# Mutating a nanobody against Elongin-B

The target, Elongin-B: MDVFLMIRRQKTTIFTDAKENTTVAELKRMIEGILKVQPVDQRLYNQDNDVMEDDSTLQDYGVTVSTAKAQAPAQLGLTFRNEVGDFETLDMTPYSAPPDLPEVMKNQEASNGQEQVA

The starting nanobody, numbered sequentially along its chain: QVQLVESGGGVVQPGRSLRLSCAASGSDFRIAGSGWYRQAPGKQRELVASIFYLIGRTNYADSVKGRFTISRDNSKNTMYLQMNSLKPEDTAVYYCYAMASDDDEDPWPHFYAYWGQGTQVTVSS

Predicted starting complex, target first:
Amino acid sequence: MDVFLMIRRQKTTIFTDAKENTTVAELKRMIEGILKVQPVDQRLYNQDNDVMEDDSTLQDYGVTVSTAKAQAPAQLGLTFRNEVGDFETLDMTPYSAPPDLPEVMKNQEASNGQEQVA
Amino acid sequence: QVQLVESGGGVVQPGRSLRLSCAASGSDFRIAGSGWYRQAPGKQRELVASIFYLIGRTNYADSVKGRFTISRDNSKNTMYLQMNSLKPEDTAVYYCYAMASDDDEDPWPHFYAYWGQGTQVTVSS
Repeated sequence: MDVFLMIRRQKTTIFTDAKENTTVAELKRMIEGILKVQPVDQRLYNQDNDVMEDDSTLQDYGVTVSTAKAQAPAQLGLTFRNEVGDFETLDMTPYSAPPDLPEVMKNQEASNGQEQVA
Repeated sequence: QVQLVESGGGVVQPGRSLRLSCAASGSDFRIAGSGWYRQAPGKQRELVASIFYLIGRTNYADSVKGRFTISRDNSKNTMYLQMNSLKPEDTAVYYCYAMASDDDEDPWPHFYAYWGQGTQVTVSS
């Protein structure tokens, strides 16, 4: 069963699939392939801004097939270790703030509202 | 704001092929990924295929693996679904979706799902 993720760092956005039992360590290796940063220099955050532990699974953080769909993926934050060895500040607060659809999304063709009712 | 328009649907015999297109248009948008859902009469909408732009990966429903191929053309903001070896059970309305943001100035872009209007695919003898 597939889960869908939006992994965000600054202006970088990685949309991808995974499994409920994918570990955080596995995600960091995927990110290493894309962004060329070793897992030890990565920090992943769930939607509550909790640091995600390498041996834990996505399911352990509430990322399931029912909550993380292709049209509504789970939002995960990402920071890298900076030049002095400290992790950067996470700038993911806006995703936890706006609950409503943006005005432009409300005009999407109602081919239909069925996806909106889940 | 992003608008998606599907094309390429039609009526075909079993074993034949169709190629669906999903063209994205609008001002100042960026797509993180896109894909296709389908819905047959009386059934729930199911995810058929996804393409993840930055990672360069694709995902397929088991029922279409080996027969369908999703691809994109960045120069045209267009995504394609090549459907080979079509079967009657592939009959459905096919909808494209895109996870997109209108964020050329936003340091924290917000991505949302946009949907096309759907295109009918009918596979029958």

All structures and binding changes described here were computed by a model, not measured.

## Design 1: Trp108→Arg, Tyr112→Phe, Tyr114→Pro

Together, the CDR3 mutations Trp108→Arg, Tyr112→Phe and Tyr114→Pro made predicted binding far weaker than at the start. Trp108 had rested against the target's Arg8, Gln10, Asp91 and Met92, while neither tyrosine had a steady contact. Proline may have distorted the loop, but the variant could not be placed reliably, so the cause remained open.

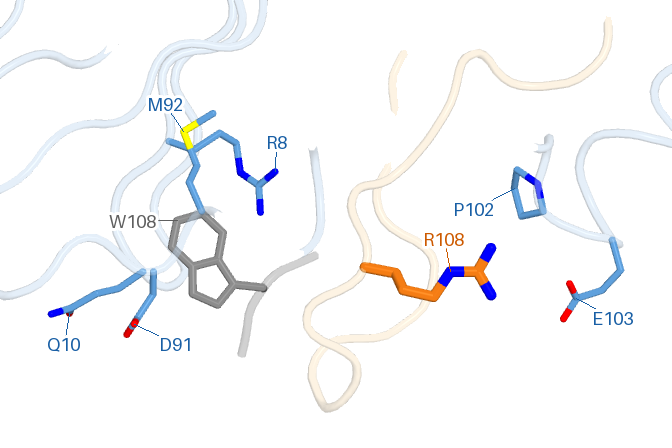
Trp108→Arg overlaid on the earlier pose, with the old side chain gray, the new one orange and target residues, including Arg8 and Asp91, blue. Dashes in these pictures mark polar contacts in a single prediction; the text follows the consensus of the predictions, so the two can differ.

## Design 2: Arg30→Tyr, Arg57→Leu

With Arg30→Tyr in CDR1 and Arg57→Leu in CDR2, predicted affinity fell steeply. Arg30 had only grazed target Lys11, but Arg57 had formed a salt bridge with target Asp17 and hydrogen bonds to Thr16 and the Asp17 backbone. A leucine side chain can make none of these, a plausible cost, although the new pose was uncertain.

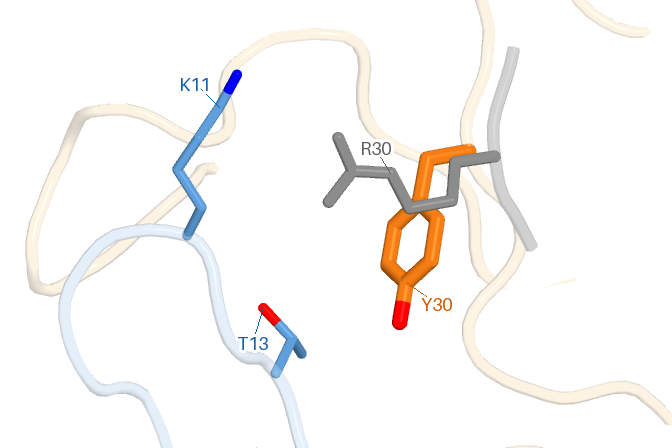
Arg30→Tyr overlaid on the earlier pose, near target Lys11 and Thr13.

## Design 3: Ala113→Leu

Ala113→Leu in CDR3 was computed to be strongly unfavorable, leaving the starting design as the running best. The alanine's methyl group had sat against target Gln71. Leucine may have been too bulky in this setting, but no dependable complex emerged to confirm it.

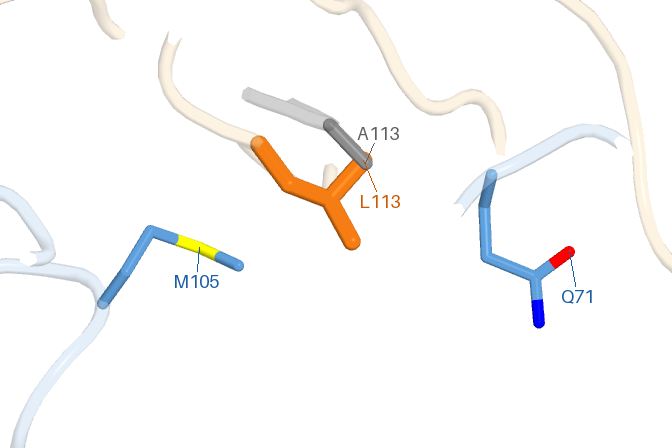
Ala113→Leu with target Gln71 and Met105.

## Design 4: Ala32→Gly

Ala32→Gly in CDR1 made predicted binding stronger, and this design became the running best. Alanine had brushed target Met6 and Phe15, whereas glycine brushed only Phe15. The nanobody shifted, bringing its framework Tyr37 against target Gln71, while its Arg45 met target Met105 and formed a salt bridge with Glu109. Binder Met99 lost target Met6, and binder Trp115 lost target Glu115. The smaller, more flexible residue may have helped by letting the whole domain settle differently.

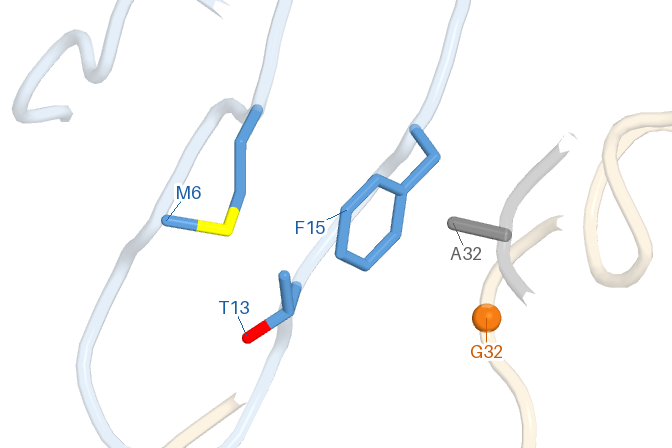
Ala32→Gly with target Met6, Thr13 and Phe15.

## Design 5: Leu54→Asp, Tyr97→Glu

Predicted affinity fell sharply with Leu54→Asp in CDR2 and Tyr97→Glu in CDR3. Leu54 had touched Ile14 on a target strand, and Tyr97 had lain against target loop residues Ala70 and Gln71. The new arrangement was unresolved, but burying carboxylates without positive partners is generally costly and could explain the loss.

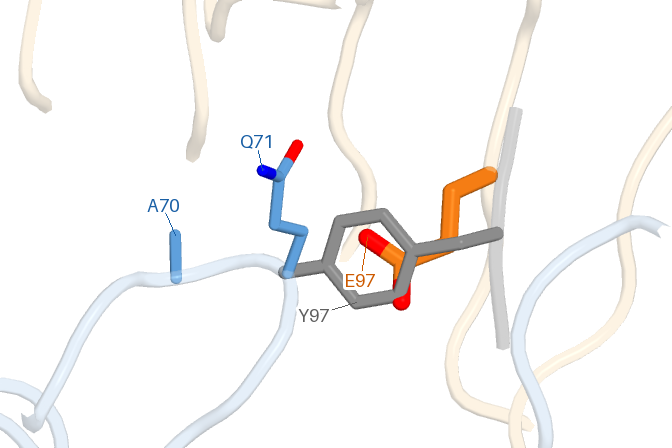
Tyr97→Glu with target Ala70 and Gln71.

## Design 6: Met99→Trp

Met99→Trp in CDR3 gave much weaker predicted binding than the running best. Tryptophan kept methionine's contacts with target Phe15, Gln71 and Pro73, reached Met6, and hydrogen-bonded to the Ala70 backbone. Elsewhere, binder Arg57 lost its hydrogen bond to target Thr16, and binder Asn59 lost contact with target Phe4. The large ring may have disturbed CDR2, though these changes hardly explain so large a drop.

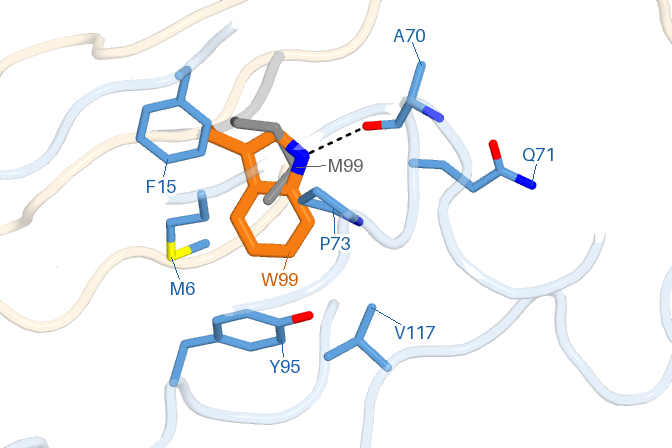
Met99→Trp with target Met6, Phe15, Ala70, Gln71 and Pro73.

## Design 7: Phe52→Ile, Tyr112→Phe, Tyr114→Leu

Combining Phe52→Ile in CDR2 with Tyr112→Phe and Tyr114→Leu in CDR3 was computed to be highly unfavorable. Phe52 had spanned target strand residues Phe4, Phe15, Thr16 and Asp17. Tyr112 had contacted target Ser96 and Pro99, and Tyr114 had skimmed Pro99. Isoleucine probably could not cover the strands as a flat ring did, but with three mutations and no trustworthy pose, the blame could not be assigned.

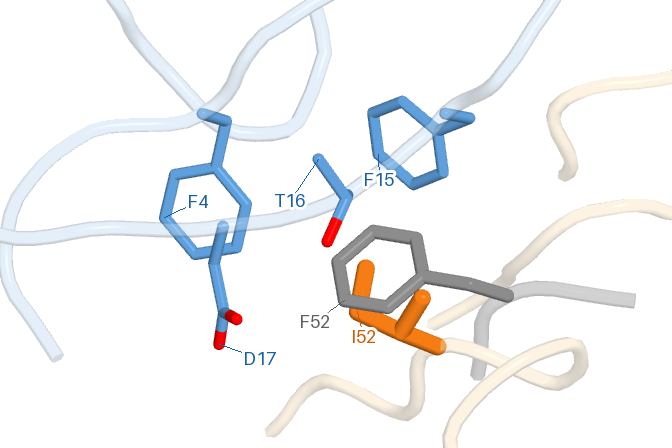
Phe52→Ile with target Phe4, Phe15, Thr16 and Asp17.

## Design 8: Pro109→Glu, His110→Asp

Pro109→Glu and His110→Asp in CDR3 left predicted binding about the same, so the running best stood. Position 109 kept its hydrogen bond to target Arg8, made through the binder's backbone. Position 110 exchanged target Thr93 and Ser96 for Gln116 and Ala118. As the pose shifted, CDR3 gained further contacts with the target's C-terminal tail, perhaps offsetting losses such as binder Arg45's salt bridge.

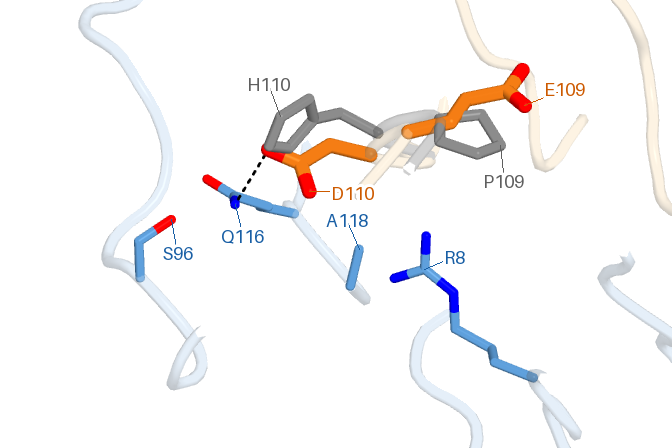
His110→Asp and Pro109→Glu with target Arg8, Ser96, Gln116 and Ala118, the old binder overlaid on the new pose.

## Design 9: Ala113→Leu

Ala113→Leu, now on the Gly32 background, made predicted affinity fall far below that of the running best. Leucine contacted target Gln71 just as alanine had, but the nanobody moved. Its Arg45 lost the salt bridge to target Glu109, its Arg57 the hydrogen bond to target Thr16, and its Tyr95 the contact with target Pro102. Making room for leucine apparently cost interactions elsewhere.

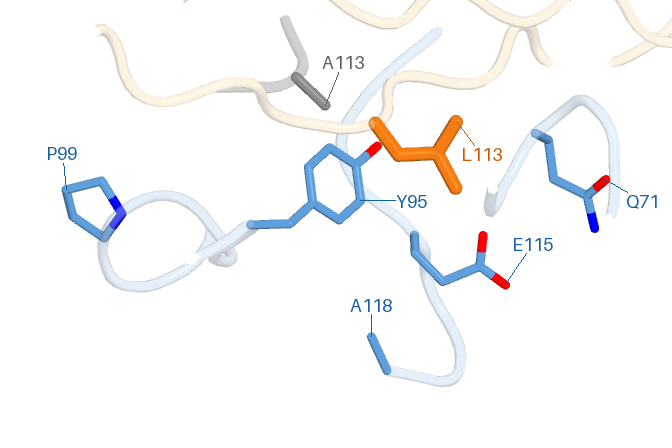
Ala113→Leu with target Gln71, Tyr95, Pro99 and Glu115.

## Design 10: Met99→Trp, His110→Asp, Ala113→Leu

The CDR3 combination of Met99→Trp, His110→Asp and Ala113→Leu was computed to be favorable, and all three joined Gly32 in the running best. Trp99 again added target Met6 and the hydrogen bond to the Ala70 backbone. Asp110 gave up histidine's contacts with target Thr93 and Ser96 for a salt bridge with Arg8, and Leu113 touched target Pro98 as well as Gln71. Binder Leu54 gained target Ile34, and binder Pro107 formed a backbone hydrogen bond with target Lys11, though some other contacts disappeared.

Trp99 and Leu113 had each been computed to be strongly unfavorable alone, and Asp110 had belonged to a neutral pair. Their effects therefore depended on context. Perhaps the salt bridge held CDR3 in a shape that accommodated both larger side chains, but no design isolated this.

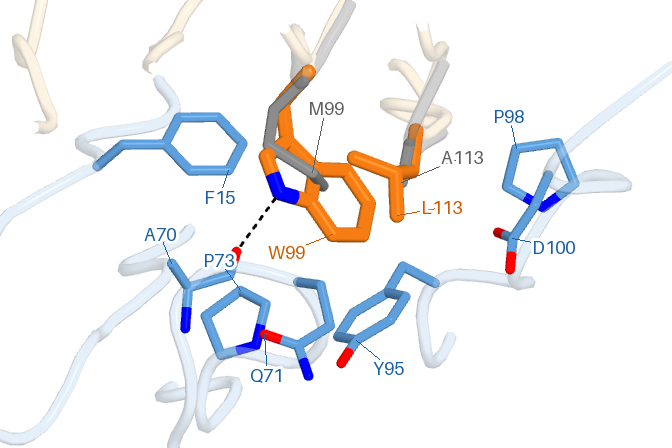
Met99→Trp and Ala113→Leu with target Phe15, Ala70, Gln71, Pro73 and Pro98.

## Design 11: Gly33→Ala, Trp108→Arg

With Gly33→Ala in CDR1 and Trp108→Arg in CDR3, predicted affinity rose, and both were carried forward. Alanine's methyl group turned a glancing contact with target Phe15 into firmer packing. Trp108 had lain across target Arg8, Arg9, Gln10, Asp91 and Met92. Arginine stayed against Gln10 and Asp91, adding a salt bridge to Asp91 and hydrogen bonds to its backbone and to Thr93.

These polar bonds may have outweighed repulsion from the nearby target Arg8, although either mutation could have driven the gain. Arg108 had also appeared in design 1, which suggests that its companions or background mattered there.

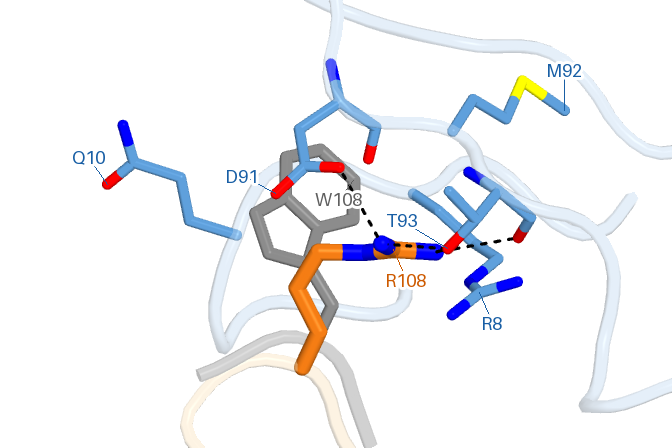
Trp108→Arg with target Arg8, Gln10, Asp91 and Thr93, the old binder overlaid on the new pose.

## Design 12: Phe52→Leu, Arg57→Lys, Leu113→Tyr

Predicted binding became far weaker with Phe52→Leu and Arg57→Lys in CDR2 and Leu113→Tyr in CDR3. These removed the ring lying on the target's strands, shortened the partner of target Asp17, and enlarged a residue that had fitted against target Gln71 and Glu115. The model found no convincing pose, but even conservative mutations change shape and reach, and any of these could have mattered.

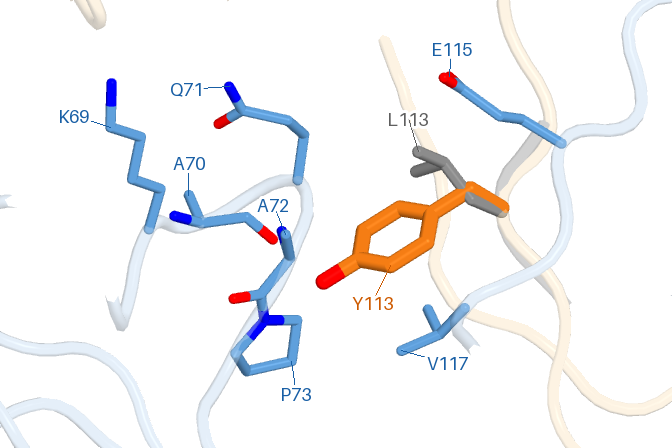
Leu113→Tyr overlaid on the earlier pose, near target Gln71, Pro73 and Glu115.

## Design 13: Ser50→Lys, Leu54→His, Leu113→Asn

Ser50→Lys and Leu54→His in CDR2, with Leu113→Asn in CDR3, were computed to be very unfavorable. Ser50 had lightly touched target Phe4 and Ala70, where a long, charged lysine may not have fitted. Polar groups also replaced the leucines lying against target Ile34 (Leu54) and Gln71 (Leu113). The resulting complex was too uncertain to separate these possibilities.

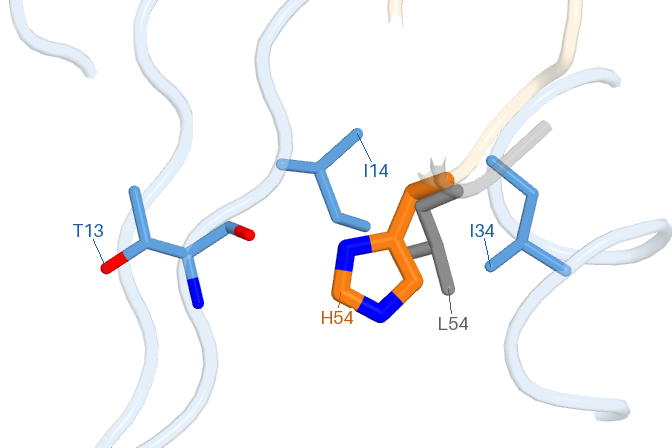
Leu54→His with target Thr13, Ile14 and Ile34.

## Design 14: Gly32→Ile, Leu113→Arg

Gly32→Ile in CDR1 and Leu113→Arg in CDR3 brought a large fall in predicted affinity. Isoleucine added branched bulk beside target Phe15, where trimming alanine had helped, and arginine put a long, charged chain where leucine had met target Gln71 and Glu115. Crowding at either site was plausible, though the new contacts could not be established.

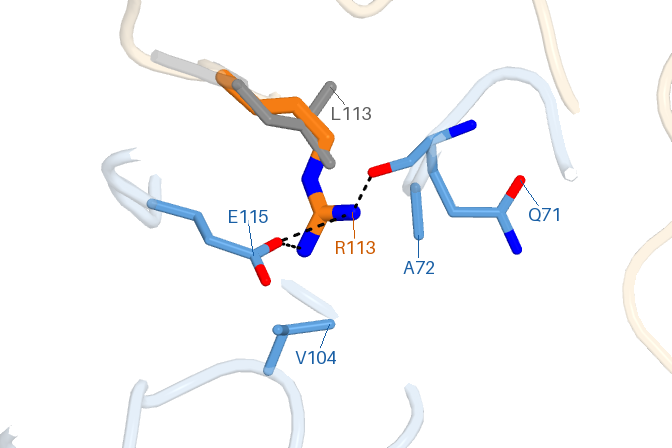
Leu113→Arg with target Gln71, Ala72, Val104 and Glu115.

## Design 15: Pro107→Asn

After Pro107→Asn in CDR3, predicted affinity was essentially unchanged, and the mutation was not kept. Proline's backbone hydrogen bond with target Lys11 gave way to simple packing against the same residue, suggesting that the bond was dispensable.

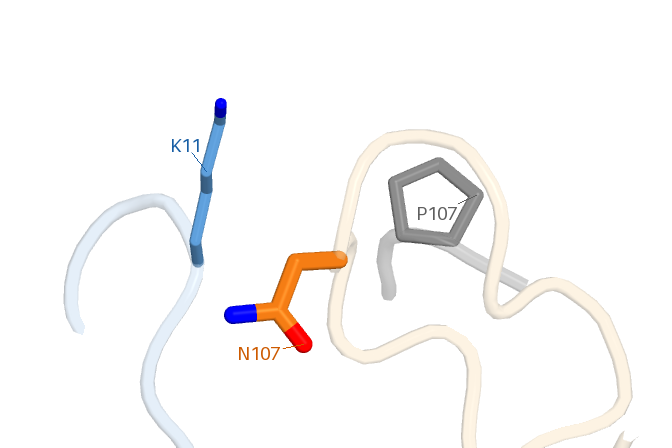
Pro107→Asn with target Lys11.

## The overall best and what Elongin-B wants

Design 11 was the overall best, with a confidently modelled interface and far stronger predicted binding than the start. It carried Ala32→Gly, Gly33→Ala, Met99→Trp, Trp108→Arg, His110→Asp and Ala113→Leu.

Its sequence: QVQLVESGGGVVQPGRSLRLSCAASGSDFRIGASGWYRQAPGKQRELVASIFYLIGRTNYADSVKGRFTISRDNSKNTMYLQMNSLKPEDTAVYYCYAWASDDDEDPRPDFYLYWGQGTQVTVSS

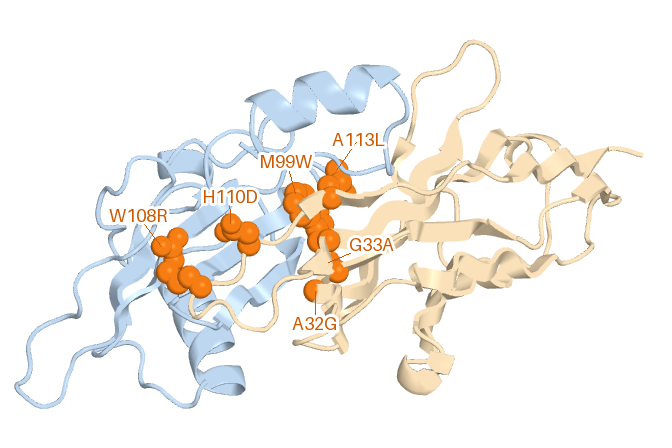
The final complex, with Elongin-B pale blue, the nanobody pale orange and side chains that differ from the start as orange spheres.

The predictions favored hydrophobic cover for the target's strands and neighboring helix: binder Phe52 over Phe4 and Phe15, Leu47 on Phe4, and Leu54 and Ile55 against Ile34. The small binder residues Gly32 and Ala33 suited the space beside target Phe15. Around this core, the best design paired binder Arg57 with target Asp17, binder Arg108 with target Asp91, and binder Asp110 with target Arg8. Binder Tyr37, Trp99, Leu113 and Trp115 surrounded target Gln71, but Trp99 and Leu113 were favored only when introduced together with Asp110.

The predictions disfavored designs that removed the ring at binder position 52, replaced Arg57, put polar or charged residues at 54 or 113, or added charge at 50 or 97 or bulk at 32. Each of these warnings came from combined mutations, so none was established for a single position.